# Refining a Minibinder Against a Plant Glutathione S-Transferase

The target is a glutathione S-transferase from the plant Amborella trichopoda; the sequence used may be only one domain of it. Enzymes of this family attach glutathione to other molecules.

Target sequence: MTSLEKFEGVKILGTWTSPFCLRVELALNLKGISYEYIEQDLRNKSPLLLQLNPVHKKAPVLIHNDKAISESLIILEYIDETWQKIAPLVPENAYKKALVRFWADFFERKVIETTIEFTENLKVFEHGVQKDFEGENPFFNGEIPGFLGVVVCSLSSWIKVLEMVSGERLVVTEKTCVLFMASCFQ

The binder is a minibinder of 66 residues.

Starting binder sequence: MSKFMKEVLERVFKYLSKRVDKDDPHLKEFVKLYEEFENGGLDDDEKEELAFEIIHLALDIEEEKK

Predicted starting complex, target first:
Amino acid sequence: MTSLEKFEGVKILGTWTSPFCLRVELALNLKGISYEYIEQDLRNKSPLLLQLNPVHKKAPVLIHNDKAISESLIILEYIDETWQKIAPLVPENAYKKALVRFWADFFERKVIETTIEFTENLKVFEHGVQKDFEGENPFFNGEIPGFLGVVVCSLSSWIKVLEMVSGERLVVTEKTCVLFMASCFQ
Amino acid sequence: MSKFMKEVLERVFKYLSKRVDKDDPHLKEFVKLYEEFENGGLDDDEKEELAFEIIHLALDIEEEKK
Repeated sequence: MTSLEKFEGVKILGTWTSPFCLRVELALNLKGISYEYIEQDLRNKSPLLLQLNPVHKKAPVLIHNDKAISESLIILEYIDETWQKIAPLVPENAYKKALVRFWADFFERKVIETTIEFTENLKVFEHGVQKDFEGENPFFNGEIPGFLGVVVCSLSSWIKVLEMVSGERLVVTEKTCVLFMASCFQ
Repeated sequence: MSKFMKEVLERVFKYLSKRVDKDDPHLKEFVKLYEEFENGGLDDDEKEELAFEIIHLALDIEEEKK
């Protein structure tokens, strides 16, 4: 009857088609956190979006306790730290946590944010996660969907399109993302 | 805007243009959005959002082909 009485809801400013907004929704859903979703039109940015993210003027923006947090990977870390007892996205073991963070950073910086040889970098990613998580599913934290899965599988539409146009199968990543997404919505 | 997204969009445009009827209304919409992406005078944020829309449309077109 005390601090919970003052609990403020969670809101997301986002766009339906954005994989980066999907990252935030997946994380909140895995934690069982209810949120209000406020659709944005980035071709006609709302005053609210410009007020809450004046630096980048982008979605997603997470609003929690009337405070705005931007950048999808930063938002994911905030969600996991704020509700860390509920479906932790990263393992407790420090070395395993570092590996999860390394491959999430590699995917973001070397596959998504770089263009030259992105296919080669994606193969490096697939080989590296298979090696570093031998005997385990890299997209899960034990039996529960994990941080790396949220980061990568939010882009499953782009991965599927890439397979379609290249004729090259990304068997581990694409199939694992299908299983991951099914787990997120049970 | 990332070069990964630009490269994927360019490849999917070429792929669909060769494999879908030029008069297909979904392909016409795809071409319209892609032209806006390339030549619409959009800033990087607007291009990124349009790219997200284009990818979803591409998947819809491919699903219809089976």

The structures here were modelled and the binding outcomes computed from them; nothing was measured.

The site on the target had a greasy centre, formed by Phe20, Ile112, Phe118, Trp158, Val161, Leu162 and Val165. Around it lay a polar rim that included Thr17 and the basic residues Arg43, Lys45 and Lys58. The starting binder met the centre mainly with helix 1 (Phe4, Met5, Val8, Leu9, Val12) and with Phe52 and Ile55 of helix 3. Acidic residues on helices 2 and 3 faced the basic rim. Each trial below applied one or more swaps to the incumbent, the best design so far.

Trial 1. The swaps were Lys3→Arg, Leu9→Phe, Asp45→Ala and Phe52→Met. With all four, the association of this binder with the target was predicted to deteriorate, so the incumbent stayed. On helix 3, Phe52 had covered target residues Thr17, Ser18, Pro19, Phe20 and Trp158, while Met52 kept only Pro19. Phe9 lost Leu9's contact with Trp158, and Ala45 could no longer form salt bridges with target Lys45 and Lys58. Lost greasy contact and lost charge pairing probably both mattered, but the trial cannot separate them.

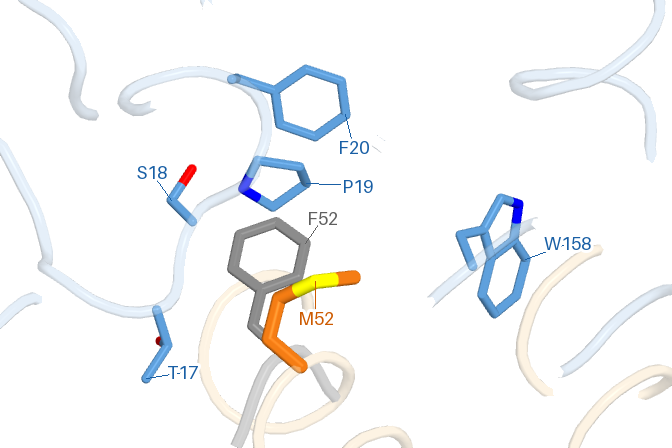
Close-up of Phe52→Met, with the old side chain in gray, the new one in orange and target residues Thr17, Ser18, Pro19, Phe20 and Trp158 in blue. These views use one predicted model apiece and draw its polar contacts as dashes; the text goes by what most predictions agree on, which may be fewer bonds.

Trial 2. The swaps were Ser2→Phe, Lys3→Arg, Arg11→Phe and Glu53→Tyr. The log would read: binder likely much looser than the incumbent, by prediction. The set was dropped. Ser2, in the loop before helix 1, had hydrogen-bonded to the backbone of target Ile112; Phe2 found no steady partner. Glu53 on helix 3 had paired with target Arg43, whereas Tyr53 lay against Trp16 and Thr17. Phe11 still touched Val165, and Arg3 still touched Thr115. The loss of a charge pair is one plausible cause among several.

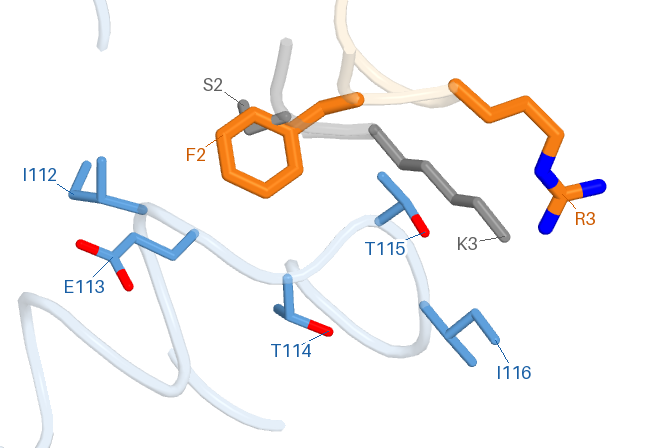
Close-up of Lys3→Arg and Ser2→Phe near target residues Ile112, Glu113, Thr114, Thr115 and Ile116.

Trial 3. The swaps were Lys3→Thr, Glu7→Arg, Leu9→Pro and Leu50→Ala. In their presence, binding to the target appeared strongly diminished in the computation, and the incumbent was kept. Glu7 had rested on target Phe118 and Leu9 on Trp158; Arg7 and Pro9 held neither contact. Thr3 still met Thr115, and position 50 was only marginally in touch with Arg43 before and after. Proline disrupts helices, so Pro9, in the middle of helix 1, is a likely contributor, though it was not tested alone.

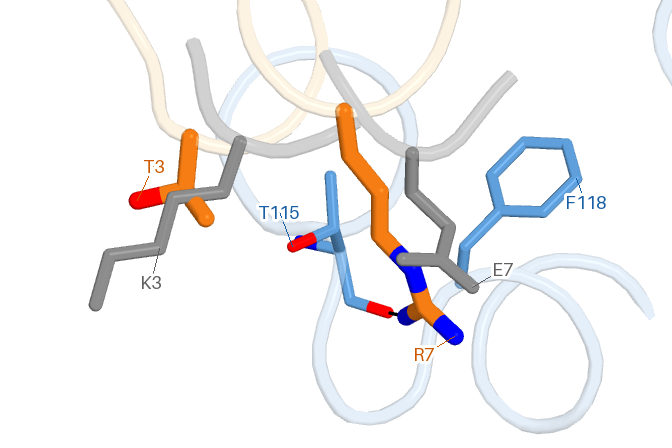
Close-up of Lys3→Thr and Glu7→Arg near target residues Thr115 and Phe118.

Trial 4. The only swap was Glu62→Arg, near the end of helix 3. With it, the association was predicted to deteriorate, and Glu62 was retained. Both side chains lay against target Met164, so that contact does not explain the result. The swap reversed the charge in a neighbourhood that includes target Lys160, which may have been unfavourable. The model also lost the hydrogen bond from His56 to the backbone of Thr17.

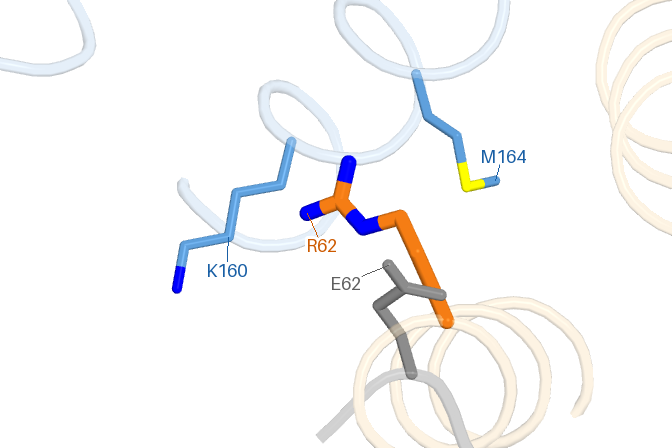
Close-up of Glu62→Arg near target residues Lys160 and Met164.

Trial 5. The only swap was Tyr15→Phe, on helix 1. The log would read: binder likely looser than the incumbent, by prediction. Tyr15 stayed. It had touched target Met164 and Val165, while Phe15 kept only Met164. The two side chains differ by a single hydroxyl group, so the inference is that tyrosine's extra reach or polarity was useful at this edge of the site.

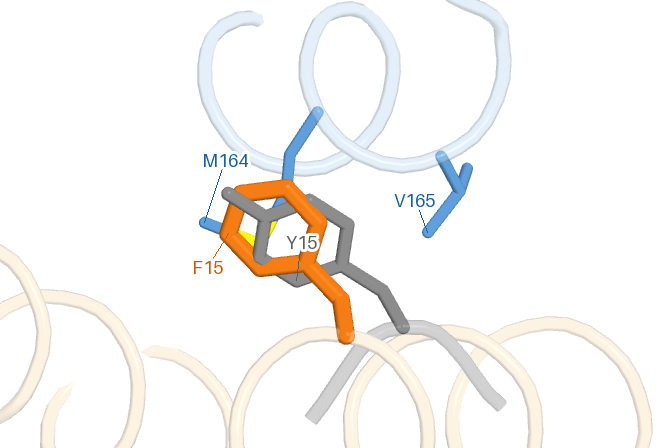
Close-up of Tyr15→Phe near target residues Met164 and Val165.

Trial 6. The swaps were Ser2→His, Lys3→Arg, Glu36→Ala and Leu50→Ile. In their presence, binding appeared diminished in the computation, and none was carried forward. His2 lost Ser2's hydrogen bond to the Ile112 backbone, and Arg3 lost the contact with Thr115. On helix 2, Ala36 could not replace Glu36's salt bridge with target Arg43. Ile50 did settle against Arg43, and binder Asp43 gained a salt bridge with target Lys45. Removing a negative charge opposite Arg43 probably hurt, but the swaps were not separated.

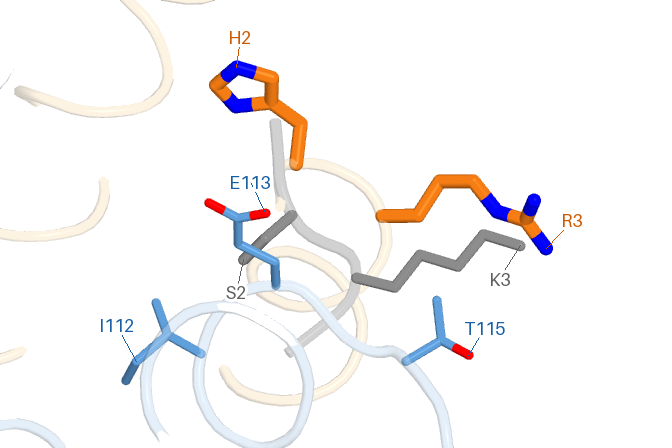
Close-up of Lys3→Arg and Ser2→His near target residues Ile112, Glu113 and Thr115.

Trial 7. The only swap was His56→Phe, on helix 3. With it, the association was predicted to deteriorate, and His56 remained. His56 had touched target Thr17 and hydrogen-bonded to its backbone. Phe56 touched Trp16 and Thr17 but could not make that bond, which may be part of the reason. Contacts of Ser2 and Lys3 at the far end of the interface also disappeared, so the cause is not settled.

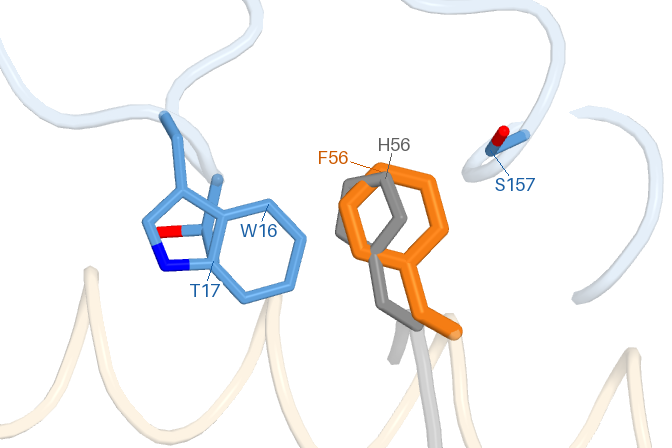
Close-up of His56→Phe near target residues Trp16, Thr17 and Ser157.

Trial 8. The only swap was Phe52→Asn, on helix 3. The log would read: binder likely tighter than the incumbent, by prediction. Asn52 was carried forward. Phe52's broad contact with Thr17, Ser18, Pro19, Phe20 and Trp158 shrank to Thr17 alone, but Asn52 added a hydrogen bond to Trp158. That polar partner may have outweighed the lost greasy area. The His56 hydrogen bond to the Thr17 backbone vanished here too, so it was evidently not indispensable.

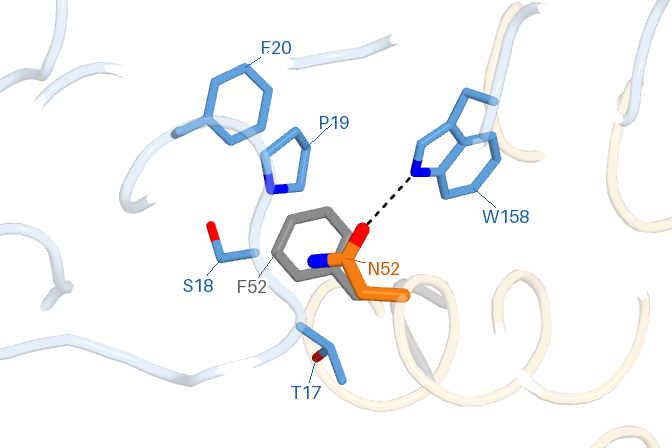
Close-up of Phe52→Asn near target residues Thr17, Ser18, Pro19, Phe20 and Trp158.

Trial 9. The only swap was Val8→Ile, on helix 1. In its presence, predicted binding appeared essentially unaffected, and the incumbent kept Val8. In the incumbent, Val8 rested on target Trp158 and Leu162; Ile8, one carbon larger, also reached Val161. Both side chains are greasy and suit this surface, so the small gain in contact apparently changed little.

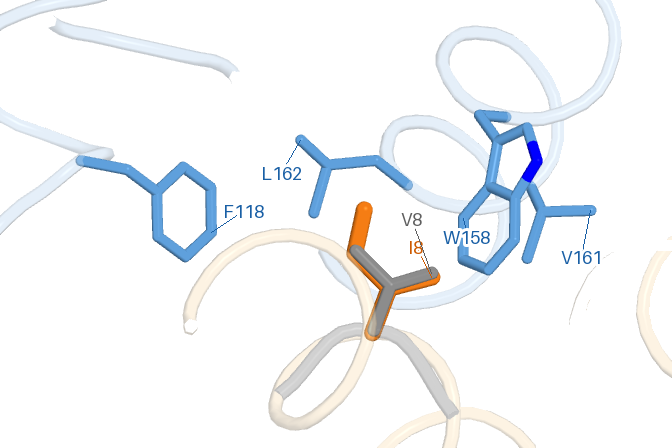
Close-up of Val8→Ile near target residues Phe118, Trp158, Val161 and Leu162.

Trial 10. The swaps were Val8→Ile again, now with Glu49→Gln on helix 3. With the pair, the association was predicted to improve, and both were carried forward. Glu49 had bonded to the backbone of target Leu42 and Arg43, but its negative charge sat close to target Asp41. Gln49 kept the Leu42 backbone bond and formed another to Asp41. As Val8→Ile alone had made little difference, the gain points to Gln49, probably through relief of charge repulsion, or to the two together.

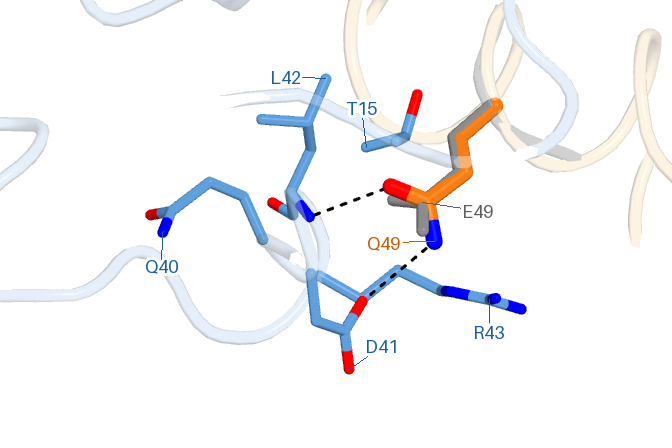
Close-up of Glu49→Gln near target residues Thr15, Gln40, Asp41, Leu42 and Arg43.

Trial 11. The only swap was Lys3→Arg, at the start of helix 1. The log would read: binder likely on par with the incumbent, by prediction. Lys3 was kept. Both side chains lay against target Thr115 and Ile116, and with Arg3 the backbone there also hydrogen-bonded to that of Thr114. A salt bridge between Glu48 and target Lys58 was lost elsewhere. Like charge replaced like, which fits the small effect.

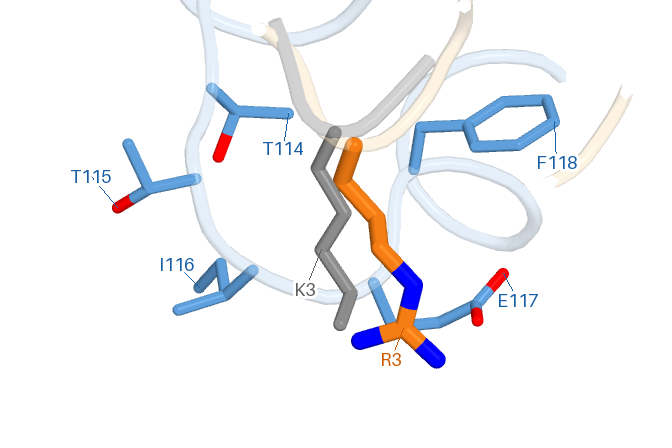
Close-up of Lys3→Arg near target residues Thr114, Thr115, Ile116, Glu117 and Phe118.

Trial 12. The swaps were Lys3→Thr, Glu7→Ala, Glu48→Gln and Glu53→Ile. In their presence, binding appeared strongly diminished in the computation, and the incumbent stood. The model did not settle on a trustworthy placement for this variant, so there are no new contacts to compare. In the incumbent, Glu48 had paired with target Lys58 and Glu53 with Arg43. Losing both negative charges opposite basic residues is a reasonable suspect, no more.

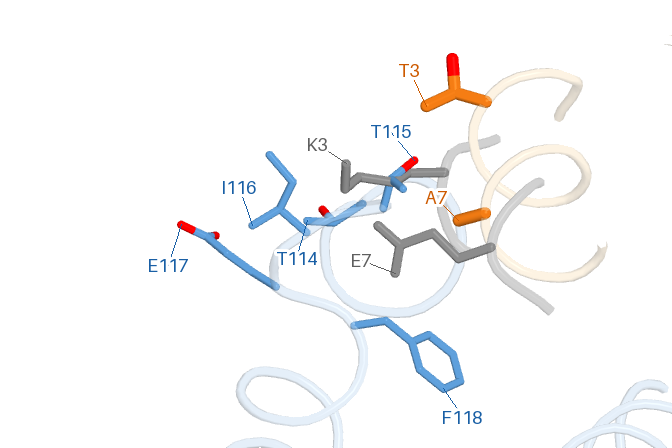
Close-up of Lys3→Thr and Glu7→Ala near target residues Thr114, Thr115, Ile116, Glu117 and Phe118.

Trial 13. The swaps were Lys3→Val and Asn52→Met. With both, the association was predicted to deteriorate greatly, and neither was kept. Val3 lost the contacts with target Thr115 and Ile116. Met52 touched Thr17, Pro19 and Phe20 but gave up Asn52's hydrogen bond to Trp158, and Leu9 also lost its hold on Trp158. The missing polar bond may have contributed, though the two swaps were not tested apart.

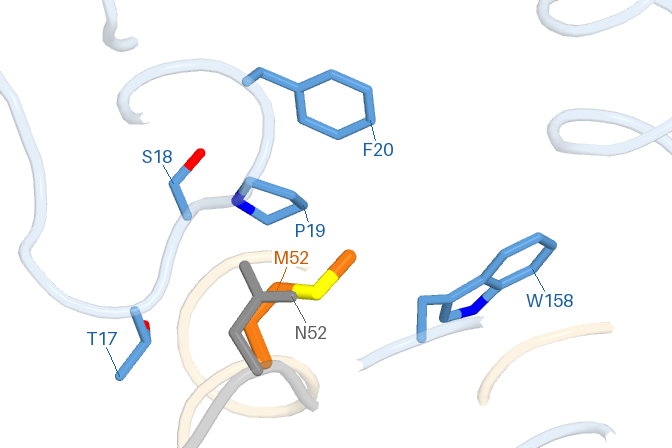
Close-up of Asn52→Met near target residues Thr17, Ser18, Pro19, Phe20 and Trp158.

Trial 14. The swaps were Phe4→Met, Met5→Phe and Val12→Ala on helix 1, and Ile55→Asn on helix 3. The log would read: binder likely tighter than the incumbent, by prediction. All four were carried forward. Met4 kept target Val111 and Phe118 but left Ile112 and Trp158. Phe5 held Phe20 and Trp158 and added Leu155. Ala12 made only slight contact with Val161 and Val165. Asn55 stayed against Trp158 and Val161 and hydrogen-bonded to Ser157, both side chain and backbone. Aromatic contact from Phe5 and the new polar bonds are likely contributors, but no single swap can be credited.

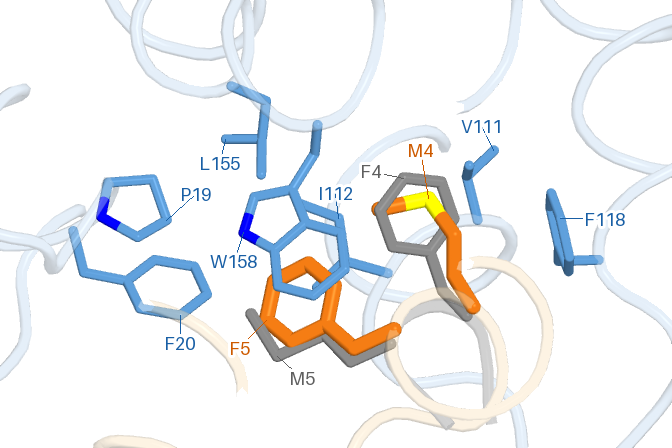
Close-up of Phe4→Met and Met5→Phe near target residues Pro19, Phe20, Val111, Ile112, Phe118, Leu155 and Trp158.

Trial 15. The swaps were Glu7→Asp on helix 1 and Asp45→Gly on helix 3. In their presence, predicted binding appeared essentially unaffected, and the incumbent was unchanged. Asp7 still touched target Phe118. Gly45 lost the salt bridge that binder Asp45 had made with target Lys45, but binder Asp43 formed one with the same lysine, which may have compensated.

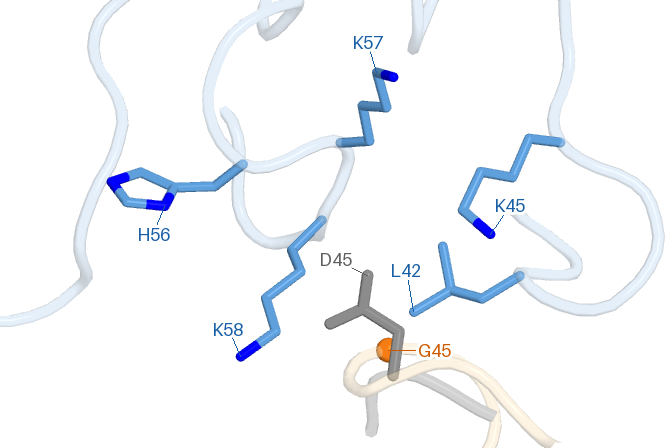
Close-up of Asp45→Gly near target residues Leu42, Lys45, His56, Lys57 and Lys58.

Trial 16. The only swap was Leu9→Met, on helix 1. With it, the association was predicted to deteriorate, and Leu9 stayed. Both side chains lay against target Trp158, and Met4 even gained contact with Ile112. The contacts therefore do not explain the result; at most, leucine's shape may suit this spot better.

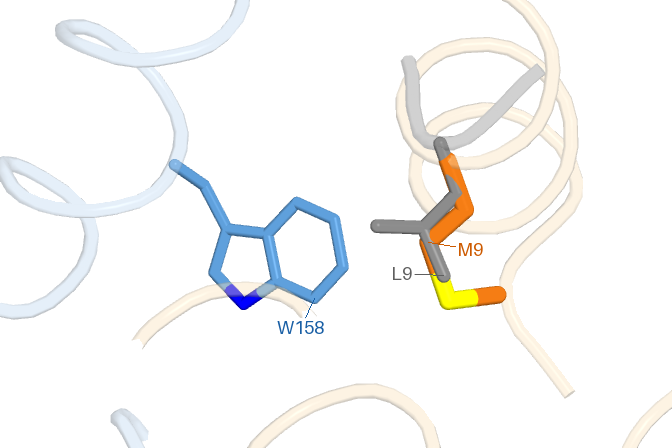
Close-up of Leu9→Met near target residue Trp158.

Trial 17. The swaps were Lys3→Gly and Glu7→Ala, both on helix 1. The log would read: binder likely on par with the incumbent, by prediction. Neither was adopted. Gly3 lost the side-chain contact with target Thr115, but its backbone hydrogen-bonded to that of Ile112, and Met4 gained backbone bonds to Ile112 and Thr114. Ala7 still touched Phe118. The new backbone bonds may have offset the lost side chains.

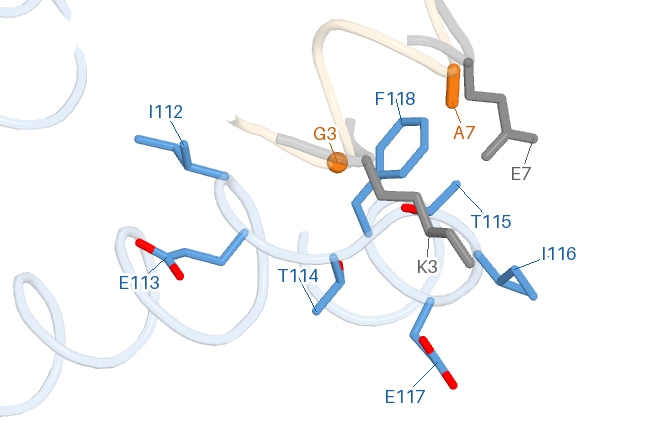
Close-up of Lys3→Gly and Glu7→Ala near target residues Ile112, Glu113, Thr114, Thr115, Ile116, Glu117 and Phe118.

The best design was therefore the one from trial 14. It carried Phe4→Met, Met5→Phe, Val8→Ile, Val12→Ala, Glu49→Gln, Phe52→Asn and Ile55→Asn, and was predicted to bind far better than the start.

Final binder sequence: MSKMFKEILERAFKYLSKRVDKDDPHLKEFVKLYEEFENGGLDDDEKEQLANEINHLALDIEEEKK

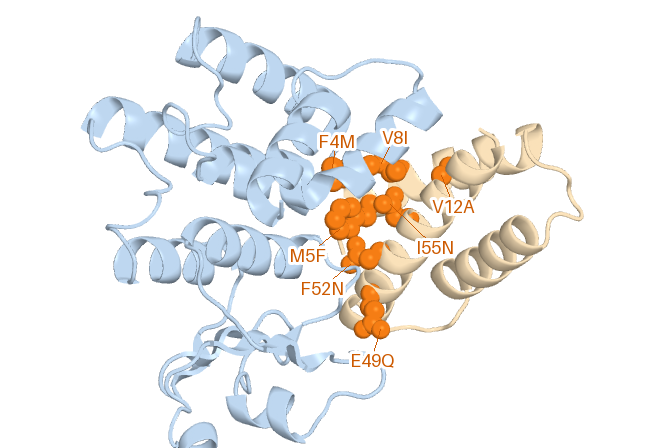
The whole final complex, with the target in pale blue, the binder in pale orange and the side chains that differ from the start as orange spheres.

What does this target want from a binder? The predictions favor a greasy face on helix 1. Positions 4, 5, 8 and 9 cover Phe118, Phe20, Trp158 and their neighbours, with Met4, Phe5, Ile8 and Leu9 in the best design. Valine did about as well as isoleucine at 8. At 9, every replacement tried came in a losing variant, and methionine lost on its own. Tyrosine is favored over phenylalanine at 15.

Helix 3 does best with polar side chains at chosen points within that greasy surface. Asn52, bonded to Trp158, was favored over phenylalanine when tested alone, and methionine there appeared only in losing sets. Gln49 suits the surroundings of Asp41 better than a negative charge, as far as the paired trial can show. Asn55 bonds to Ser157, but its share of the gain is unproven. His56 was favored over phenylalanine, and Glu62 over arginine.

Around the basic rim, acidic side chains at 36, 48 and 53 are worth keeping: variants that removed them did worse, though always with other swaps. Position 45 looks more forgiving when Asp43 can reach Lys45. Position 3 tolerated arginine alone, and glycine alongside Ala7.

The things to avoid, then, are proline within helix 1, extra greasy bulk where a polar bond is available, and negative charge beside Asp41. The advice on proline rests on a combined trial and general chemistry, and all of it awaits an experiment.